The target is an LSM domain-containing protein from Thermococcus.

Target sequence: MGLIQFRRLWGEKVIVERKNRDVVVGTLSGEDGMFIYLENGQLIRENQTIEVPTAIISKKSISMLRVAKNDS

Starting nanobody binder, numbered sequentially along its chain: QVQLVESGGGLVQPGGSLRLSCAASGSSTDFMPWGWYRQAPGEQRESVASMLLSGSTSYADSVKGRFTISRDNAKNTVALQMNSLKPEDTAVYYCHASDLGAKKAEDYWGQGTQVTVSS

Predicted structure:
């Protein structure tokens, strides 16, 4: 995945898979050239869920990003 | 809520094969990474295989090349193909999923299925 812009997804709940196999879910609140910012995040690591109120994720670390909202 | 039910366990000779299945009900599995775990008597539960939403898989070193995790989204199932079974694979096997589509992510466990590898 290259350094792409996710502006149309701002405000959406997203699921992010990172290249190290971490999974982060949260509301995409913004981005800059290098990072995306999630609010009210949760880090899912195997069978553990860890609250991450603000997650800062390097765009280069992302292997997959998709919208998580069920009712959409 | 999600319910997970494992099946396919049993008694098998060393070198044999078993296929475990885990069926999910109660919610969409489009937002659920999957895992297989096992626990032998007196041991801690350990990760065996996992599959992320992208389809990316990971395996414990002790099972690499012998076990394969796969999923069927149309049937809401995940499977663990276990080949070249050894006595040390004897354990209760548990299916696990994280429902990431829910308002808060939640973890779900099956009740387990026994696998016994003995001559």
């Amino acid at each position: 995945m290259g350094l792409i812009q996710f502006r149309r997804l701002w405000g959406e709940k997203v699921i992010v898979e990172r290249k190290n196999r971490d999974v982060v879910v949260g509301t995409l609140s913004g981005e800059d050239g290098m990072f995306i910012y999630l609010e009210n995040g949760q880090l899912i690591r195997e069978n553990q869920t860890i609250e991450v109120p603000t997650a800062i994720i390097s765009k280069k670390s992302i292997s997959m990003l998709r919208v998580a909202k069920n009712d959409s | 809520q999600v319910q997970l039910v494992e099946s396919g366990g049993g008694l098998v000779q060393p070198g044999g094969s078993l296929r475990l299945s885990c069926a999910a009900s109660g919610s969409s599995t489009d937002f659920m990474p999957w895992g297989w775990y096992r626990q032998a008597p007196g041991e801690q539960r350990e990760s065996v295989a996992s599959m992320l939403l992208s389809g990316s898989t990971s395996y414990a070193d002790s099972v690499k090349g012998r076990f394969t995790i796969s999923r069927d989204n149309a049937k809401n199932t995940v499977a663990l193909q276990m080949n070249s079974l050894k006595p040390e694979d004897t354990a209760v096997y548990y299916c696990h999923a994280s429902d990431l589509g829910a308002k808060k992510a939640e973890d779900y466990w099956g009740q387990g299925t026994q696998v016994t590898v003995s001559s």

Nothing here was measured in an experiment: all structures and binding effects are computed predictions.

## Mutant 1: D30E

Q: What does D30E, in the binder's CDR1, do to the starting design?

A: Predicted affinity rises. Asp30 only grazes target Arg66, whereas Glu30 forms a salt bridge with it. The extra methylene probably brings the negative charge within reach, outweighing a lost contact between binder Leu53 and target Met64. This mutant becomes the working design.

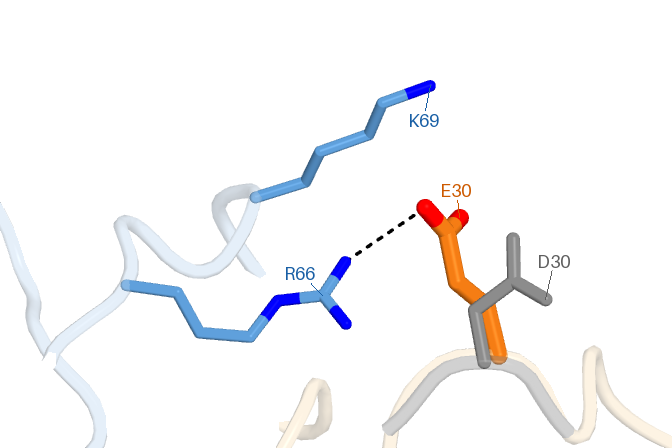
D30E beside target Arg66 and Lys69, with the old side chain gray, the new one orange and target residues blue. These views use one predicted model apiece and draw its polar contacts as dashes; the text goes by what most predictions agree on, which may be fewer bonds.

## Mutant 2: D107N

Q: How does the working design respond to D107N in CDR3?

A: The mutation is predicted to improve binding and is kept. Asp107 skims target Asn47, Gln48 and Thr49, while Asn107 hydrogen-bonds to the Asn47 backbone. Binder Ser54 also gains contact with target Met64. Either the new bond or the removal of a negative charge near the target's Glu46 loop could be responsible.

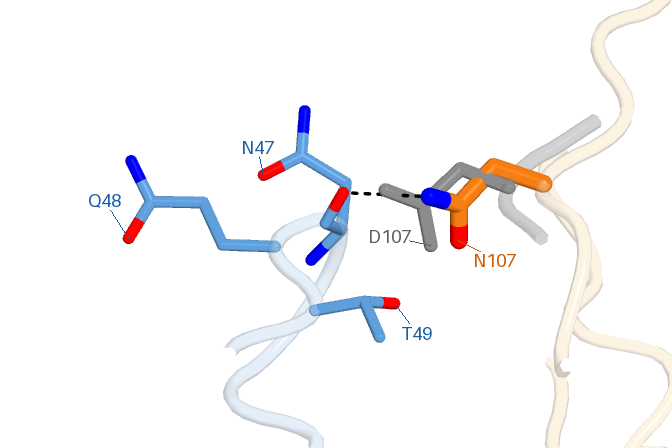
D107N with target Asn47, Gln48 and Thr49.

## Mutant 3: M32I

Q: What follows from M32I in CDR1?

A: The predicted effect is negative, so Met32 stays. Neither side chain makes lasting contact with the target. Elsewhere, binder Leu53 and Ala105 gain contacts with target Met64 and Ile44, respectively, so the contacts do not explain the decline.

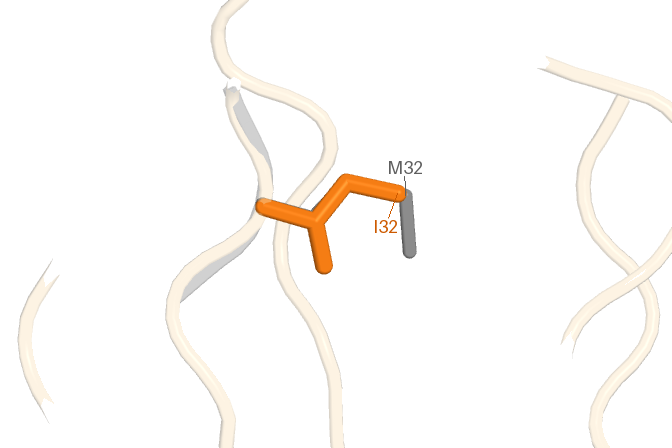
M32I, with no target residue near enough to draw.

## Mutant 4: F31I

Q: Both residues in the CDR1 mutation F31I are hydrophobic. How do they compare?

A: Isoleucine is predicted to diminish binding. Phe31 rests against target Ile15, Arg66 and Ala68, while Ile31 holds no stable contact. The shorter, branched side chain apparently cannot span the surface covered by the ring. Phe31 remains.

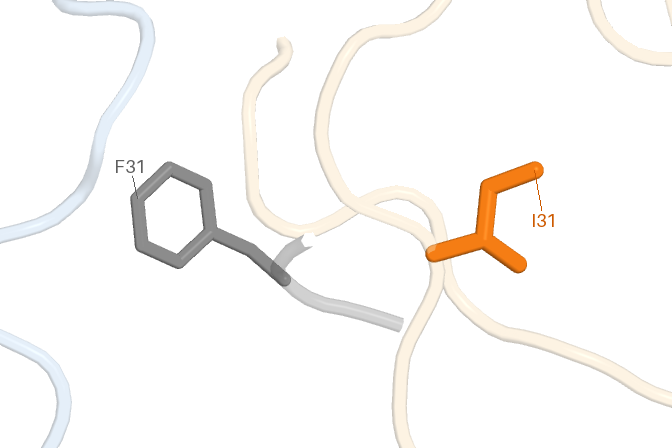
F31I, with the old binder laid onto the new pose and no target residue close enough to show.

## Mutant 5: S54F

Q: What happens with S54F in CDR2?

A: Predicted affinity falls sharply. Ser54 hydrogen-bonds to target Glu17 through its backbone and side chain, and touches Met64. The mutant cannot be placed reliably on the target, so its contacts are unknown. Losing the hydroxyl and adding a bulky ring plausibly both hurt. Ser54 is retained.

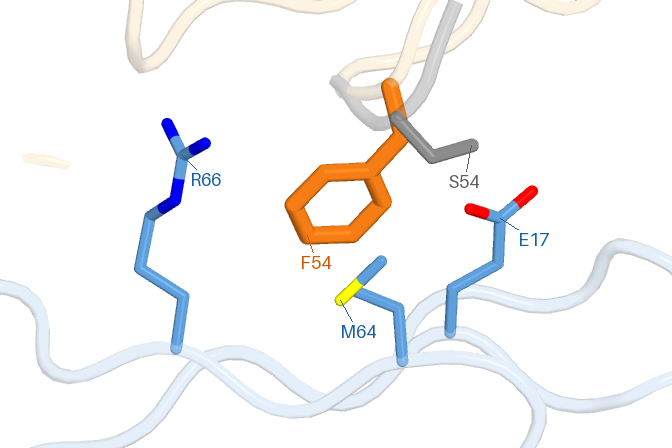
S54F near target Glu17, Met64 and Arg66.

## Mutant 6: A105H

Q: How does A105H in CDR3 affect the complex?

A: It is predicted to destabilize the complex greatly and is dropped. The Ala105 backbone hydrogen-bonds to target Gln42. His105 instead leans on Gln42 and Thr49 and hydrogen-bonds to Thr49, while binder Phe31 loses target Ala68. The larger side chain may shift the binder, sacrificing a more valuable backbone bond.

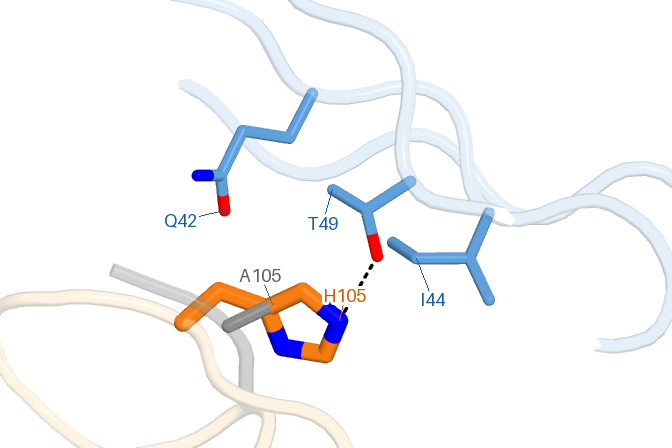
A105H with target Gln42, Ile44 and Thr49.

## Mutant 7: S56E

Q: S56E adds a negative charge to CDR2. What results?

A: The mutation is predicted to impair binding. Ser56 hydrogen-bonds to target Arg21 through its backbone and hydroxyl. Glu56 trades these bonds for a salt bridge with Arg21, but also sits near the negative target Glu17, and binder Ser54 loses target Met64. The lost bonds and the repulsion probably outweigh the bridge. Ser56 stays.

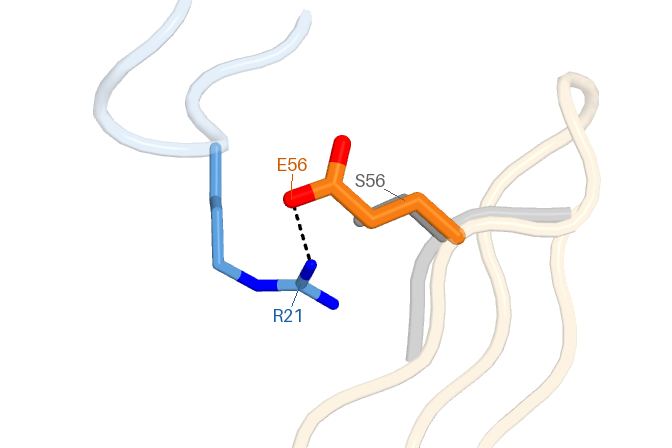
S56E next to target Arg21.

## Mutant 8: L53F

Q: What does an aromatic ring do in the CDR2 mutation L53F?

A: The predicted effect is strongly negative. Leu53 lies against target Ile15, and its backbone hydrogen-bonds to Glu17. Phe53 preserves these interactions and reaches Met64 and Arg66, but binder Ser58 loses target Arg21. The ring may nudge CDR2 out of position, though the contacts alone hardly explain so large a penalty. Leu53 is kept.

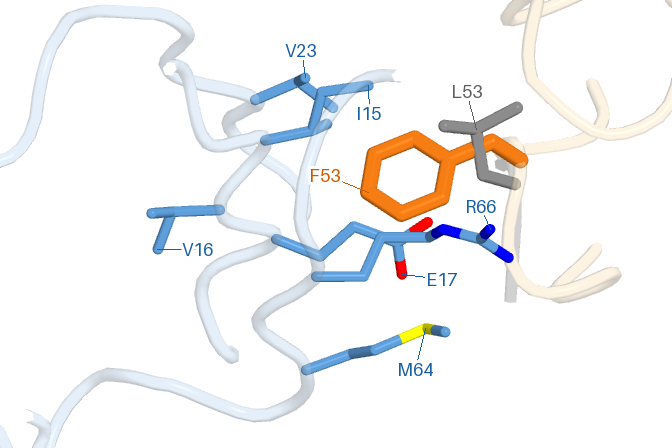
L53F among target Ile15, Glu17, Met64 and Arg66.

## Mutant 9: L53W

Q: And what of L53W at the same position?

A: Predicted affinity falls steeply, leaving Leu53 in place. Trp53 keeps the backbone bond to target Glu17 but exchanges Ile15 for Met64 and Arg66. Binder Glu30 gains target Lys69, while binder Phe31 loses Arg66 and Ala68. Together, the aromatic mutants suggest that this site suits a compact aliphatic side chain.

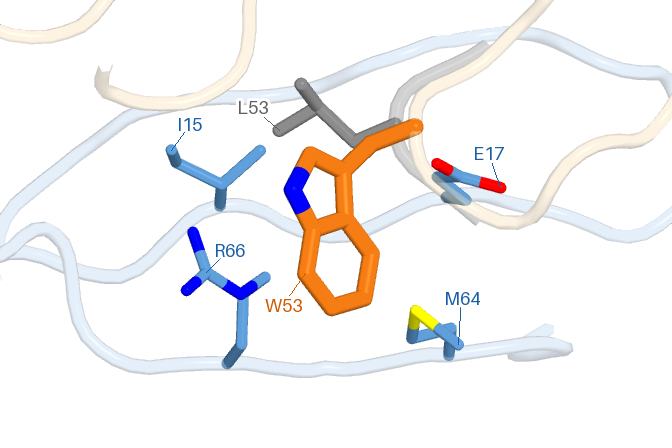
L53W with target Ile15, Glu17, Met64 and Arg66.

## Mutant 10: L52Y

Q: How does L52Y, also in CDR2, fare?

A: It is predicted to impair binding severely. Leu52 nestles against target Glu17 and Arg21, probably along their nonpolar stems. No dependable binding geometry emerges with Tyr52, so crowding by its rigid ring is only a possible explanation. The working design keeps leucine.

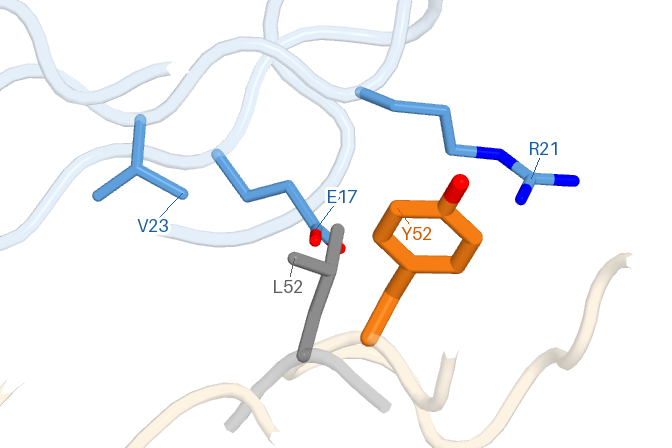
L52Y near target Glu17, Arg21 and Val23.

## Mutant 11: S56G

Q: What if S56G removes a CDR2 side chain altogether?

A: Predicted affinity falls, and the mutation is set aside. Gly56 merely brushes target Arg21, without serine's hydrogen bonds. Even the backbone bond goes, perhaps because glycine loosens the loop. Glutamate also gave up these bonds, which supports their importance.

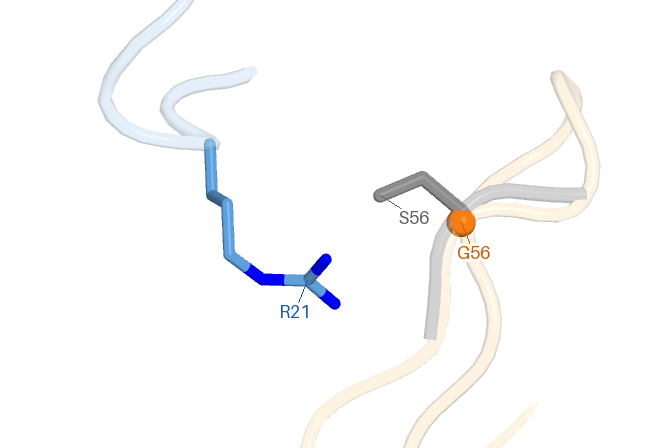
S56G beside target Arg21.

## Mutant 12: T57L

Q: What is the effect of T57L in CDR2?

A: A large destabilization of the complex is predicted, so Thr57 remains. Its backbone hydrogen-bonds to target Arg21, and the mutant's placement is too uncertain to interpret. Leucine has the same backbone atoms, so threonine's branched, polar side chain may matter indirectly by supporting the local shape.

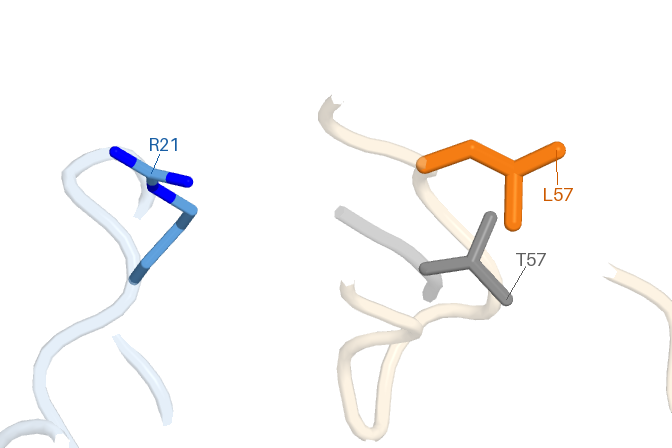
T57L with target Arg21.

## Mutant 13: G101S

Q: What does G101S in CDR3 change?

A: It is predicted to diminish binding and is not adopted. Gly101 and Ser101 each make only glancing contact with target Lys13 and Lys69, which offers no explanation. The loop may need a backbone conformation that glycine adopts more easily.

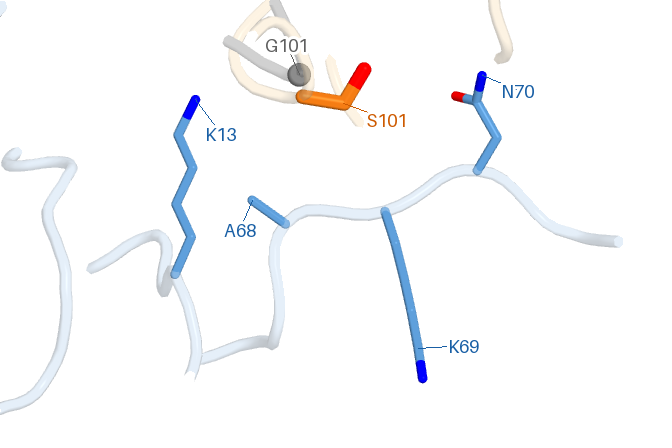
G101S near target Lys13, Ala68, Lys69 and Asn70.

## Mutant 14: N107S

Q: How does N107S in CDR3 compare with the working design?

A: Predicted affinity is essentially unchanged, and Asn107 stays. Ser107 loses the hydrogen bond to the target Asn47 backbone and only skims that residue. The bond therefore seems dispensable, suggesting that D107N helped mainly by removing a negative charge.

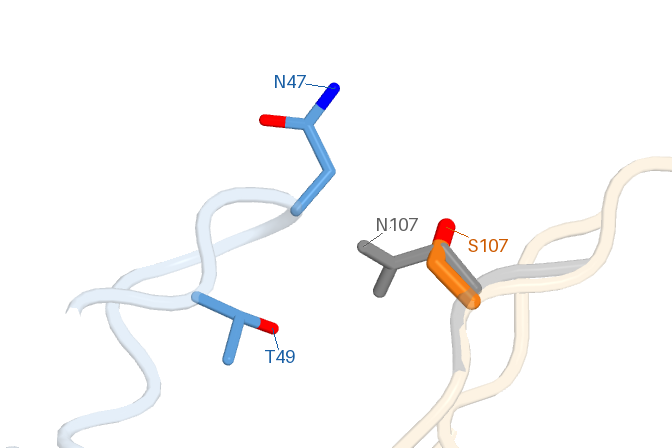
N107S with target Asn47 and Thr49.

## Mutant 15: P33R

Q: What comes of P33R in CDR1?

A: It is predicted to boost binding. Pro33 has no persistent target contact, whereas Arg33 lies along target Glu46 and forms a salt bridge with it. A long, positive side chain suits this acidic loop residue, apparently outweighing a lost backbone hydrogen bond from binder Leu100 to target Lys13. The mutation joins D30E/D107N in the working design.

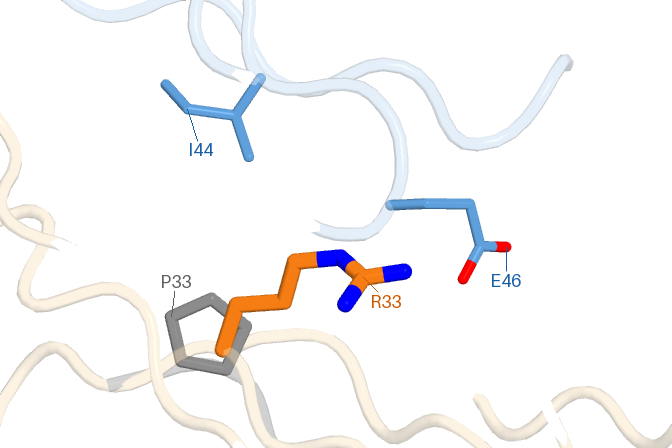
P33R with target Ile44 and Glu46.

## Mutant 16: N107R

Q: What happens when N107R places an arginine in CDR3?

A: The predicted effect is negative. In the current working design, Asn107 hydrogen-bonds to target Thr49. Arg107 keeps that bond, adds others to the backbones of target Arg45, Glu46 and Gln48, and presses against Asn47 and Gln48.

However, binder Tyr37 and His96 lose their hold on target Asn47. Binder Arg33 gains bonds to the backbones of target Arg21 and Ile44, but approaches Arg21's positive charge. The lost framework and CDR3 contacts, together with this repulsion, probably cost more than the additions supply. Asn107 is retained.

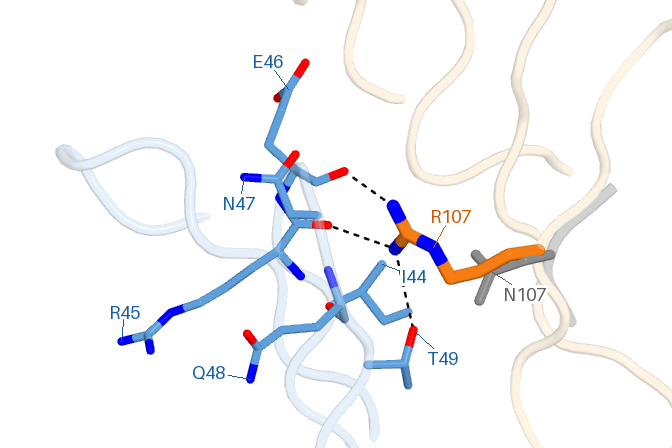
N107R alongside the target segment from Ile44 to Thr49.

## Mutant 17: S50K

Q: What does S50K in CDR2 do?

A: Predicted affinity falls drastically, so Ser50 stays. It hydrogen-bonds to target Arg21, whereas the mutant yields no trustworthy model of the complex. A long, positive lysine could plausibly both crowd and repel that arginine.

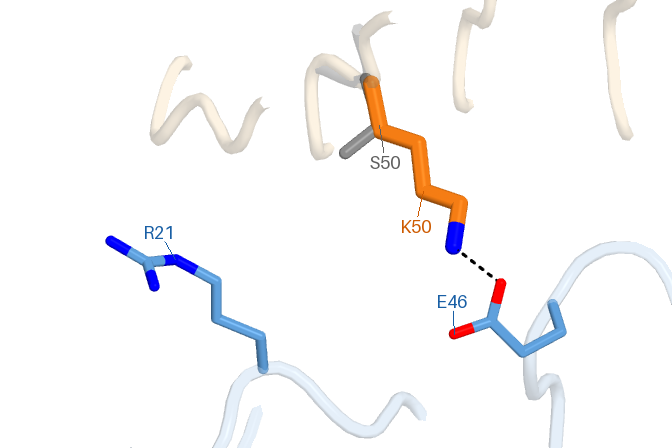
S50K near target Arg21 and Glu46.

## What the target favors

The best design is D30E/P33R/D107N, with a confidently modelled interface and a large predicted improvement in binding over the start.

Final sequence: QVQLVESGGGLVQPGGSLRLSCAASGSSTEFMRWGWYRQAPGEQRESVASMLLSGSTSYADSVKGRFTISRDNAKNTVALQMNSLKPEDTAVYYCHASDLGAKKAENYWGQGTQVTVSS

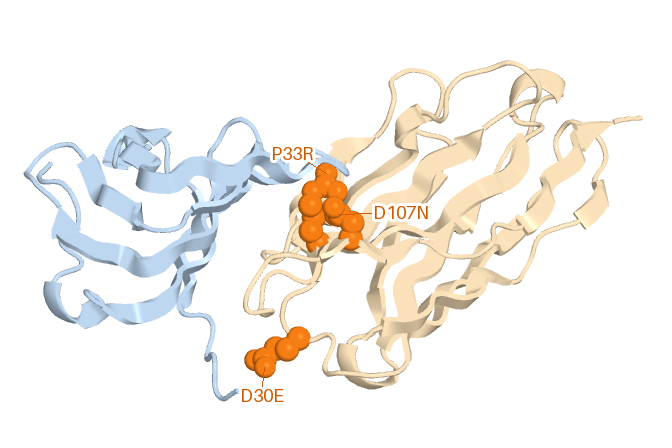
The final complex, with the target pale blue, the binder pale orange and side chains that differ from the start as orange spheres.

The predictions favor long, complementary charges in CDR1: binder Glu30 for target Arg66, and binder Arg33 for target Glu46. Around target Ile15, they favor an aromatic residue at binder position 31 and a compact aliphatic one at 53.

At target Glu17 and Arg21, the preferred CDR2 has small hydroxyl-bearing residues at 50, 54, 56 and 57, with leucine at 52. In CDR3, the predictions prefer glycine at 101, alanine at 105 and a modest, neutral polar side chain at 107. Met32 is also preferred over isoleucine, for unclear reasons.

Other modelled contacts were not tested by mutation. Binder Leu100 covers target Ile15, Val23, Val25 and Ile44, and binder Lys104 pairs with target Glu51. Binder Tyr37, His96 and Trp109 surround target Asn47, while binder Tyr37 and Ser47 hydrogen-bond to target Glu46.

The predictions argue against extra bulk in CDR2 or at 105, and against charged side chains at 50, 56 or 107. They also caution against adding contacts at the expense of established ones.